Client: This site on an ATP-binding protein from Actinomycetaceae mixes greasy side chains, charges of both signs and a strand with backbone hydrogen bonds on offer. How can one minibinder satisfy all three?

The target sequence is: MIIQIGITGVTRELSFEVKMSEDELFSKVREALEGKTNLEFTDAKERRVIIPSDKLGYVLVAESKRGPVGFTV

The starting binder is: SPEERFEENFRAVRRALRRILESGARAAVFNLIDLRPGQVAALLELLREVRAVARRARARRVELAVADDEGPDSFDLDELEEFLRRRQ

Predicted complex (target, then binder):
């Protein structure tokens, strides 16, 4: 799953590939925002990502290739 | 300050809407923490834009995190509109 993260005050978007589900991601984001802690996860390249919740403007789940994968599902 | 943080996040949401229009997105979470009474009208206007962009891009899931005195909550577009209208 590819995600894009917008940081407040920064126009450049961060992009990561992660192996968690969409529901897992949303739960982690909610926990960070509610607790005013860091959003923390490990990307598919085994890099640790840490983003303070007060810098987190948005998280997008990318539309990774909605085109056909053999056949439309 | 909370107002400055809210406005920075408001601008970040508009950047994200542009990205969704350009590249699409399956789902999004926007951080609009620190809701204040004077910001309800601005949020309703923003929600109208988010809804229009989500419809055009055919996004399947959009959530907005909004905090009030009882802490942050996460809404889909219809839930947030209802929540905001009660607070007008």
């Amino acid at each position: 799953m590819i995600i894009q993260i917008g940081i407040t005050g920064v126009t450049r978007e961060l992009s990561f590939e992660v192996k968690m589900s969409e529901d897992e991601l949303f739960s982690k984001v909610r926990e960070a925002l509610e607790g005013k802690t860091n959003l923390e996860f490990t990307d598919a390249k085994e890099r640790r990502v840490i983003i303070p919740s007060d810098k987190l403007g948005y998280v997008l789940v990318a539309e990774s290739k909605r085109g056909p994968v053999g056949f439309t599902v | 300050s909370p107002e400055e943080r809210f406005e920075e996040n408001f601008r970040a949401v508009r950047r994200a809407l542009r990205r969704i229009l350009e590249s699409g997105a399956r789902a999004a979470v926007f951080n609009l923490i620190d809701l204040r009474p004077g910001q309800v009208a601005a949020l309703l206007e923003l929600l109208r834009e988010v809804r229009a962009v989500a419809r055009r891009a055919r996004a399947r899931r959009v959530e907005l995190a909004v905090a009030d005195d009882e802490g942050p909550d996460s809404f889909d577009l219809d839930e947030l509109e209802e929540f905001l209208r009660r607070r007008q």

Consultant: The binder pairs its first strand with target Gly57, Val59 and Val61. Its first helix lies over target Tyr58 and Leu60, while its sheet faces the target helix bearing Phe26 and Leu33. Every structure and change in binding here is predicted, not measured.

Client: Is E63R predicted to improve on the starting baseline?

Consultant: No, it's a step backward. Binder Glu63, on the second strand, rests against target Phe26, and the mutant has no reliable docking position. Target Arg30 is nearby, so an added positive charge may be repelled.

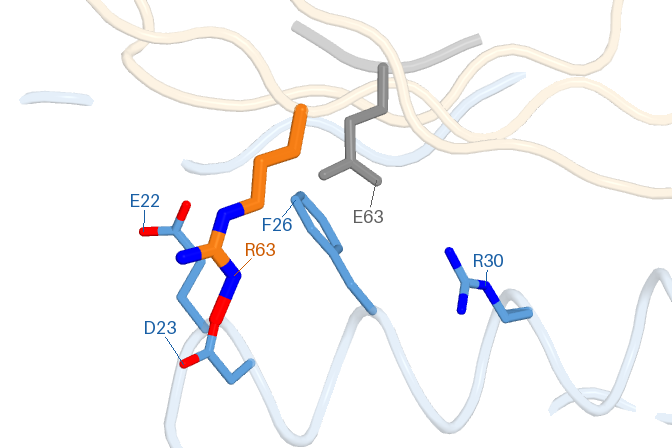
E63R beside target Glu22, Asp23, Phe26 and Arg30, with the old side chain gray, the new one orange and the target blue. In every panel, a dashed line is a polar contact in that particular model; the discussion ignores those that don't recur across predictions.

Client: Might S23D+A28S be expected to bind more poorly?

Consultant: Yes, poorer binding is expected. Binder Ser23, in the first helix, only grazes target Glu63, and binder Ala28, on the pairing strand, brushes target Phe26, Val59 and Leu60. The mutant's placement is uncertain. An acid near an acid, or a hydroxyl among greasy groups, could be responsible.

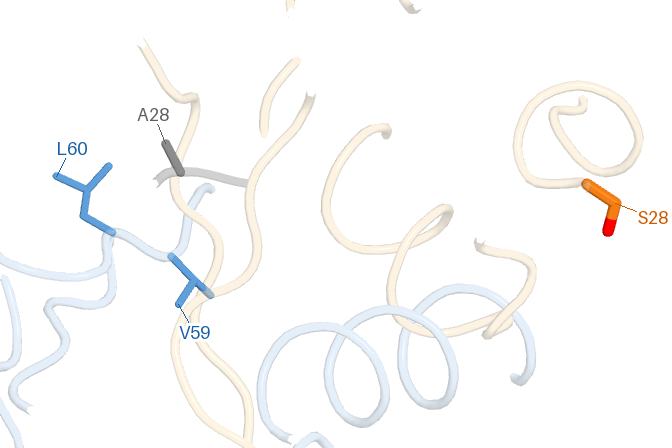
A28S near target Val59 and Leu60, with the mutant laid onto the earlier design's pose.

Client: Up, down or flat: what is the prediction for R61D?

Consultant: Down. Binder Arg61, on the second strand, forms a salt bridge with target Asp23 and lies against target Phe26. No dependable complex emerges with aspartate, which probably turns attraction into repulsion.

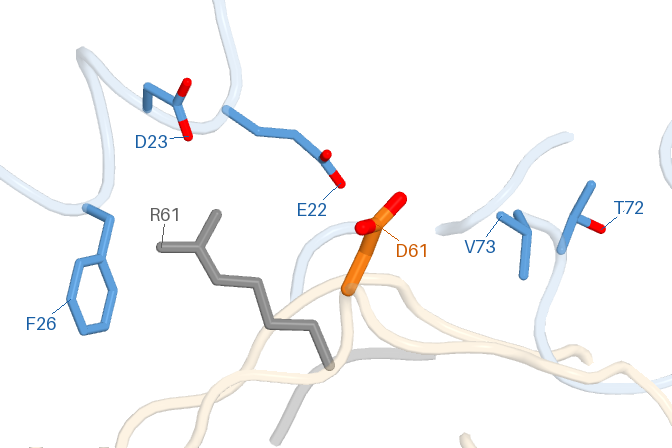
R61D with target Glu22, Asp23, Phe26, Thr72 and Val73.

Client: Does N31T come out as a predicted improvement?

Consultant: No, it loses ground. Binder Asn31, on the pairing strand, touches target Leu33 and hydrogen-bonds to the backbone of target Leu56 and Gly57. The mutant finds no convincing fit. Shorter, branched threonine may be unable to reproduce the amide's bond to Leu56.

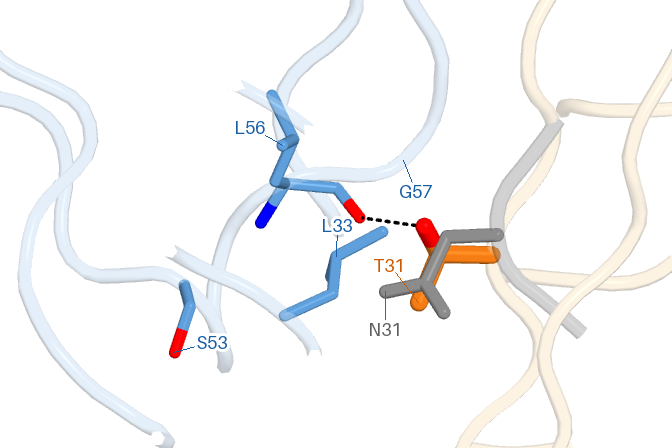
N31T with target Leu33, Ser53, Leu56 and Gly57.

Client: Should we expect weaker binding from A16G?

Consultant: No; it should bind far better, and it becomes the baseline. Binder Ala16, in the first helix, presses on target Tyr58 and Leu60, whereas glycine hardly meets them. Binder Asn9 gains contact with target Thr8 and binder Val29 with target Val59, though binder Ala12 leaves Tyr58. Glycine usually costs helix stability, but removing the methyl may let this helix settle more comfortably.

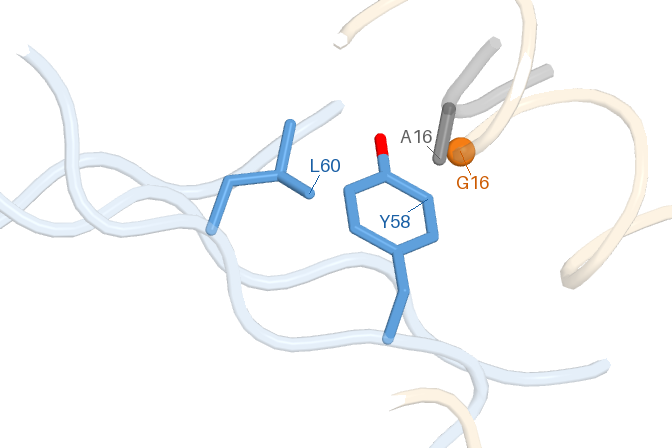
A16G with target Tyr58 and Leu60.

Client: Which way does N31V move predicted binding: up, down or flat?

Consultant: Down, by a lot. Binder Val31 keeps the strand pairing with target Gly57 and touches target Leu33 and Leu56. It cannot make asparagine's side-chain hydrogen bonds to the backbone of target Ser53 and Leu56, and in this setting the greasy contact apparently fails to compensate.

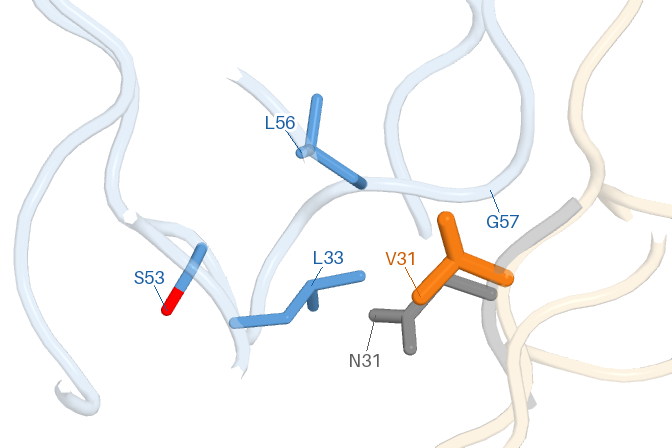
N31V with target Leu33, Ser53, Leu56 and Gly57.

Client: Is V13T+D73G modelled as better than the baseline?

Consultant: No, it's a large step backward. Binder position 13, in the first helix, only skims target Gly57 either way. Binder Asp73, on the third strand, has no lasting contact, and glycine there just brushes target Glu34. Binder Asn9 loses its hydrogen bond to target Thr8. Glycine might loosen the strand, but the two mutations' effects cannot be separated.

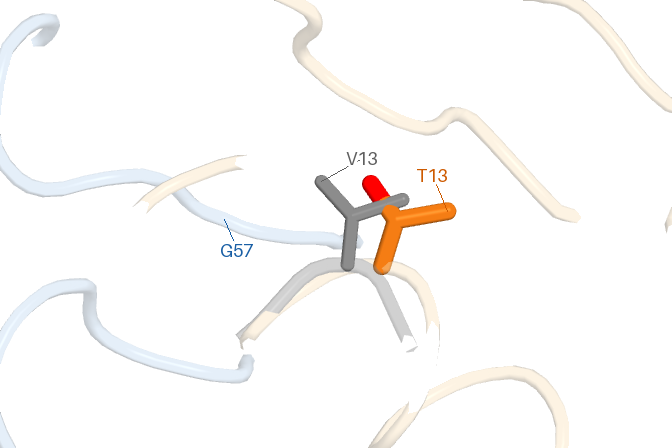
V13T with target Gly57.

Client: Might R15Y+A27V be expected to bind less well?

Consultant: Yes, much poorer binding is expected. Binder Arg15, in the first helix, hydrogen-bonds to the backbone of target Ile7 and Val10; tyrosine gives that up and leans on target Tyr58. On the pairing strand, binder Val27 keeps alanine's contacts with target Phe26 and Val61. The lost hydrogen bonds are a plausible cause, though valine's bulk may contribute.

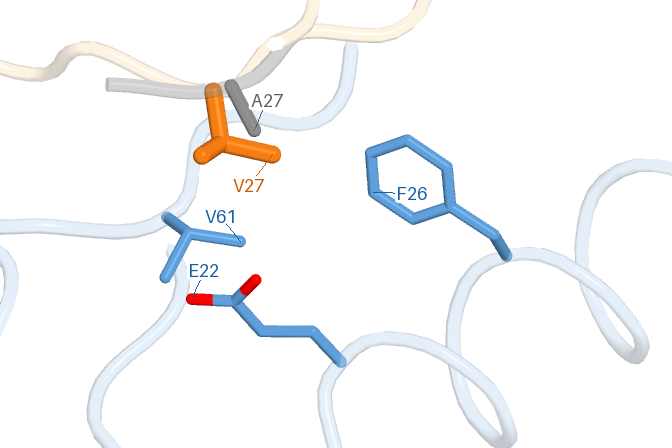
A27V with target Glu22, Phe26 and Val61.

Client: Is the forecast for E8R+A28G+F30Y up, down or flat?

Consultant: Sharply down, with no trustworthy bound arrangement. In the baseline, binder Glu8 in the first helix touches target Gly9, binder Ala28 grazes target Phe26, Val59 and Leu60, and binder Phe30 lies against target Tyr58. The charge reversal, a more flexible pairing strand or the added hydroxyl could each hurt.

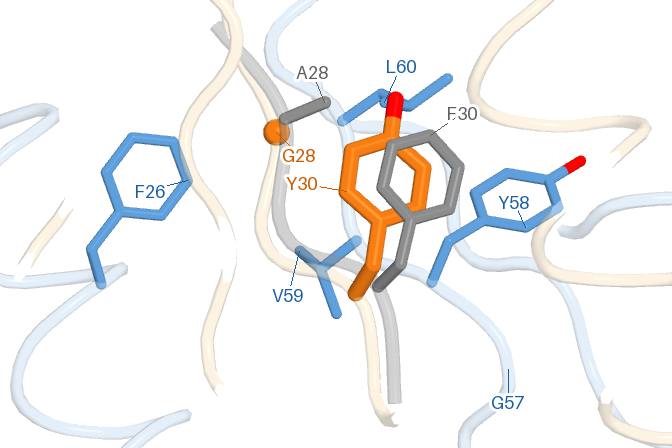
F30Y and A28G with target Phe26, Gly57, Tyr58, Val59 and Leu60.

Client: Is V13T+V29L+P72V a predicted improvement?

Consultant: Yes, an improvement, and all three carry forward. Binder Leu29 keeps its backbone bond to target Val59 and its contact with target Val29, while its packing shifts from Val59 to target Phe26. On the third strand, binder Val72 meets target Leu33 and Glu34, where the baseline's proline has no stable contact. Binder Thr13 still only skims target Gly57. Fuller coverage of the target helix may explain the gain, but no single mutation can claim it.

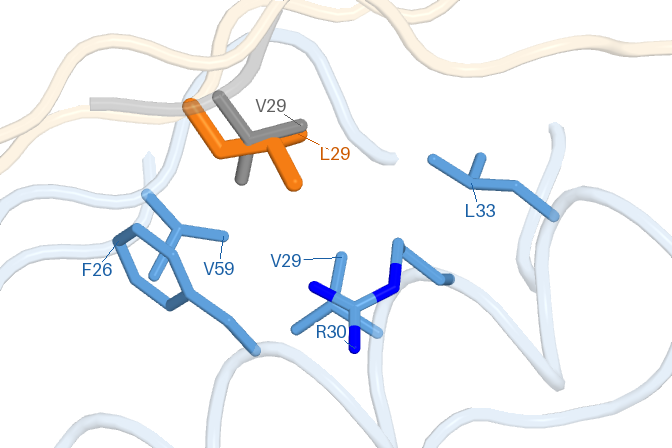
V29L with target Phe26, Val29, Arg30, Leu33 and Val59.

Client: Would R19M+E63K be expected to weaken binding?

Consultant: Yes, it should be weaker. In the first helix, binder Met19 preserves arginine's packing on target Gln4, Glu13 and Leu60, but not its salt bridge to Glu13. Binder Glu63 bridges to target Arg30 in this baseline, while lysine holds on to nothing. Either lost charge pair could matter, and the second echoes E63R.

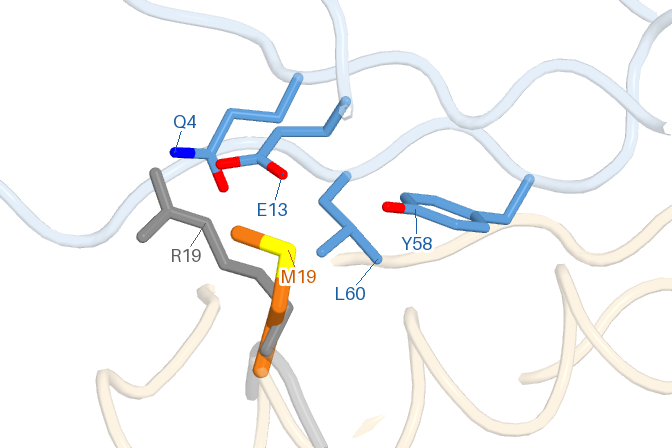
R19M with target Gln4, Glu13, Tyr58 and Leu60.

Client: On the current baseline, is N31V predicted up, down or flat?

Consultant: Down, though less steeply than before. Valine again trades a hydrogen bond to the backbone of target Leu56 for packing against that residue. This baseline already lacks the bond to target Ser53, which may leave less to lose.

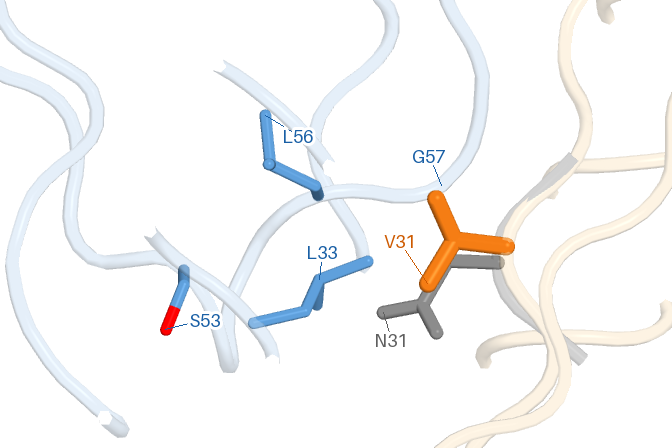
N31V with target Leu33, Ser53, Leu56 and Gly57.

Client: Do the predictions put N31V+A59L ahead of the baseline?

Consultant: Yes, and the pair joins the baseline. Binder Val31 makes the same contacts as in the preceding mutant, and binder Val72 gains a backbone hydrogen bond to target Glu34. Since N31V alone falls short, A59L makes the difference in this pairing. Yet binder position 59 sits in a loop with no sustained target contact as alanine or leucine, so its effect is presumably indirect.

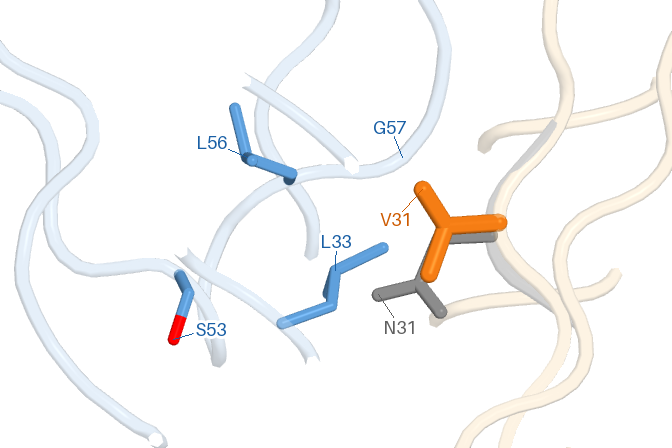
N31V with target Leu33, Ser53, Leu56 and Gly57.

Client: Might G16A+L59A+V72P be expected to bind more poorly?

Consultant: Yes, far poorer binding is expected from these reversions. Binder Ala16 presses on target Tyr58 and Leu60 again, and binder position 59 stays clear of the target. Binder Pro72 touches target Leu33 and Glu34 but loses the backbone bond to Glu34, plausibly because proline has no amide hydrogen. The result fits the earlier gains without showing which reversion costs most.

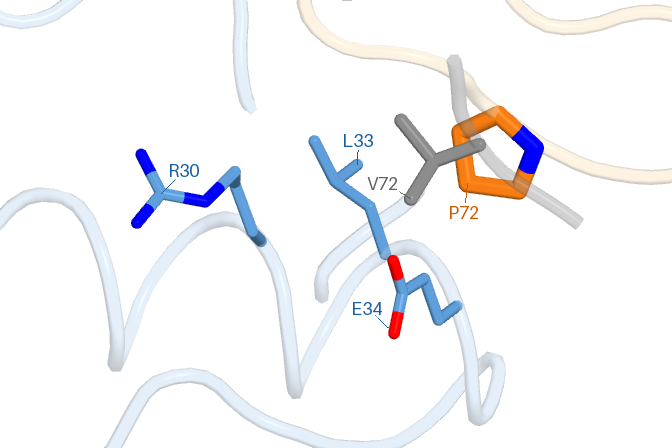
V72P with target Arg30, Leu33 and Glu34.

Client: Up, down or flat for E3A's computed binding?

Consultant: Flat, and the baseline stays. Binder position 3, near the start of the first helix, does not engage the target as either residue, so its charge seems dispensable.

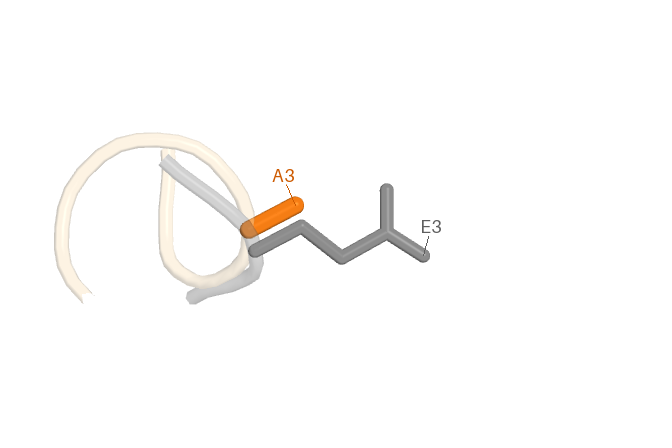
E3A, with no target residue close enough to be drawn.

Client: Is A27E a predicted improvement?

Consultant: No, it's a major step backward. Binder Glu27 keeps the backbone bond to target Val61, but loses alanine's contact with target Phe26 and brings a negative charge close to target Glu22. Binder Arg61 also loses its salt bridge to Glu22. Repulsion is a likely reason, perhaps along with crowding.

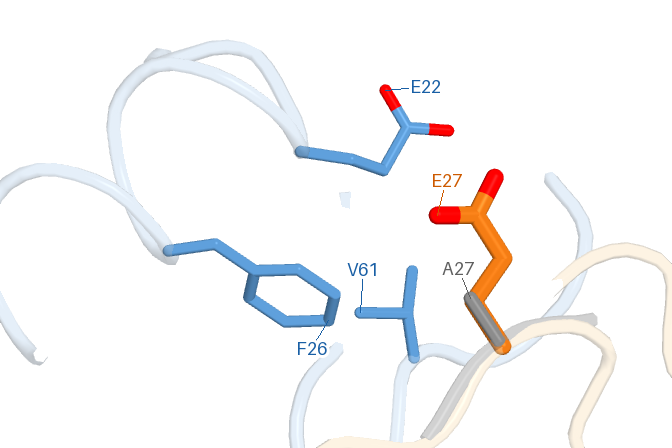
A27E with target Glu22, Phe26 and Val61.

Client: Should I20Y+F30S+D69N be expected to bind worse?

Consultant: Yes, much worse, and its docking is unresolved. In the baseline, binder Ile20 in the first helix covers target Leu60, binder Phe30 meets target Tyr58, and binder Asp69, in a loop, has a backbone hydrogen bond with target Lys36. Tyrosine may crowd Leu60, serine removes an aromatic partner and asparagine removes a charge near the lysine. Their shares are unknown.

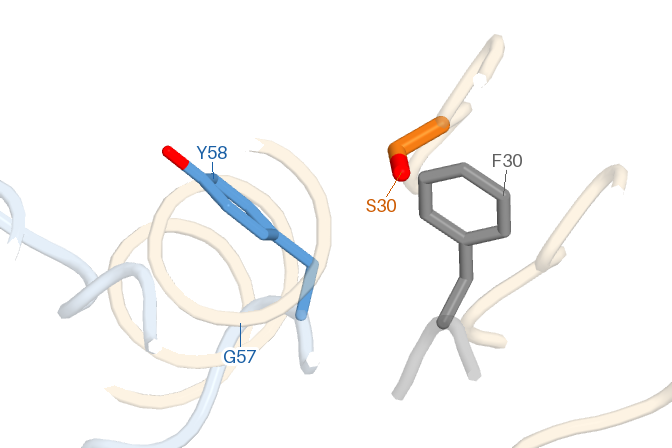
F30S near target Gly57 and Tyr58, with the mutant laid onto the earlier design's pose.

Client: Does R48A send predicted binding up, down or flat?

Consultant: Flat, so it isn't kept. Binder position 48 is in the second helix, and neither arginine nor alanine makes a persistent target contact there.

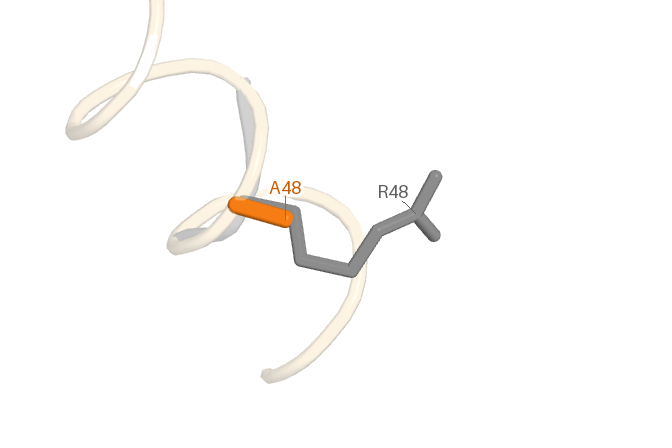
R48A, with no target residue near enough to be drawn.

Client: Is R26P+R61K predicted to beat the baseline?

Consultant: No, it falls far behind. Binder Pro26, on the pairing strand, touches target Val61, Ala62 and Glu63 but loses arginine's backbone hydrogen bond to Val61. Binder Lys61 keeps target Asp23 and Phe26, yet drops the salt bridge to target Glu22. Broken strand pairing and reduced charge pairing may both contribute.

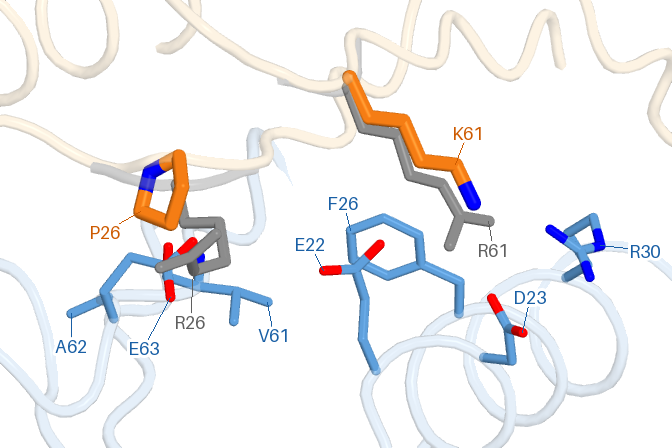
R26P and R61K with target Glu22, Asp23, Phe26, Arg30, Val61, Ala62 and Glu63.

Client: Which design comes out best overall?

Consultant: The one carrying V13T+A16G+V29L+N31V+A59L+P72V. It is predicted to bind far better than the start, with a confidently modelled interface.

Its sequence is: SPEERFEENFRATRRGLRRILESGARAALFVLIDLRPGQVAALLELLREVRAVARRARLRRVELAVADDEGVDSFDLDELEEFLRRRQ

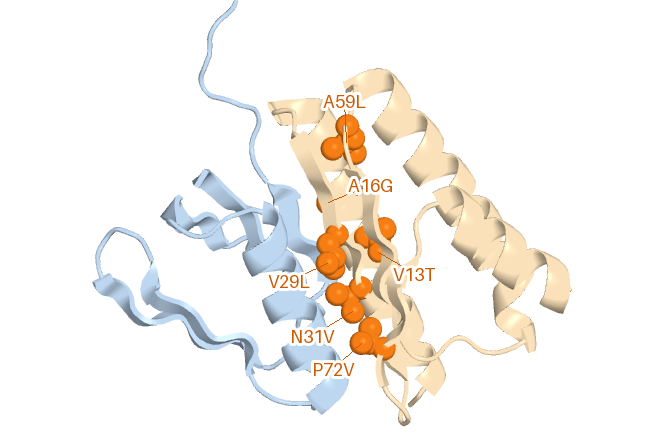
The whole final complex, with the target pale blue, the binder pale orange and side chains that differ from the start as orange spheres.

Client: So what does this target want from a binder?

Consultant: The predictions favor an unbroken pairing strand, with binder positions 26, 27, 29 and 31 bonded to the backbone of target Val61, Val59 and Gly57. They favor hydrophobic cover as well: binder Ala27, Leu29 and Val72 against the target helix, binder Phe30 on target Tyr58 and binder Ile20 on target Leu60. Binder position 16 does best as glycine. Valine at binder position 31 comes out ahead only alongside binder Leu59; otherwise asparagine is preferred.

Around that core, the favored designs keep binder Arg61 by target Glu22 and Asp23, binder Glu63 by target Arg30, binder Arg19 by target Glu13, and binder Arg15 bonded to the target's loop backbone. The predictions argue against acids at binder positions 27 and 61 and a positive charge at 63. Less certainly, because those mutations come in combinations, they also argue against proline at binder positions 26 and 72, where it costs backbone hydrogen bonds.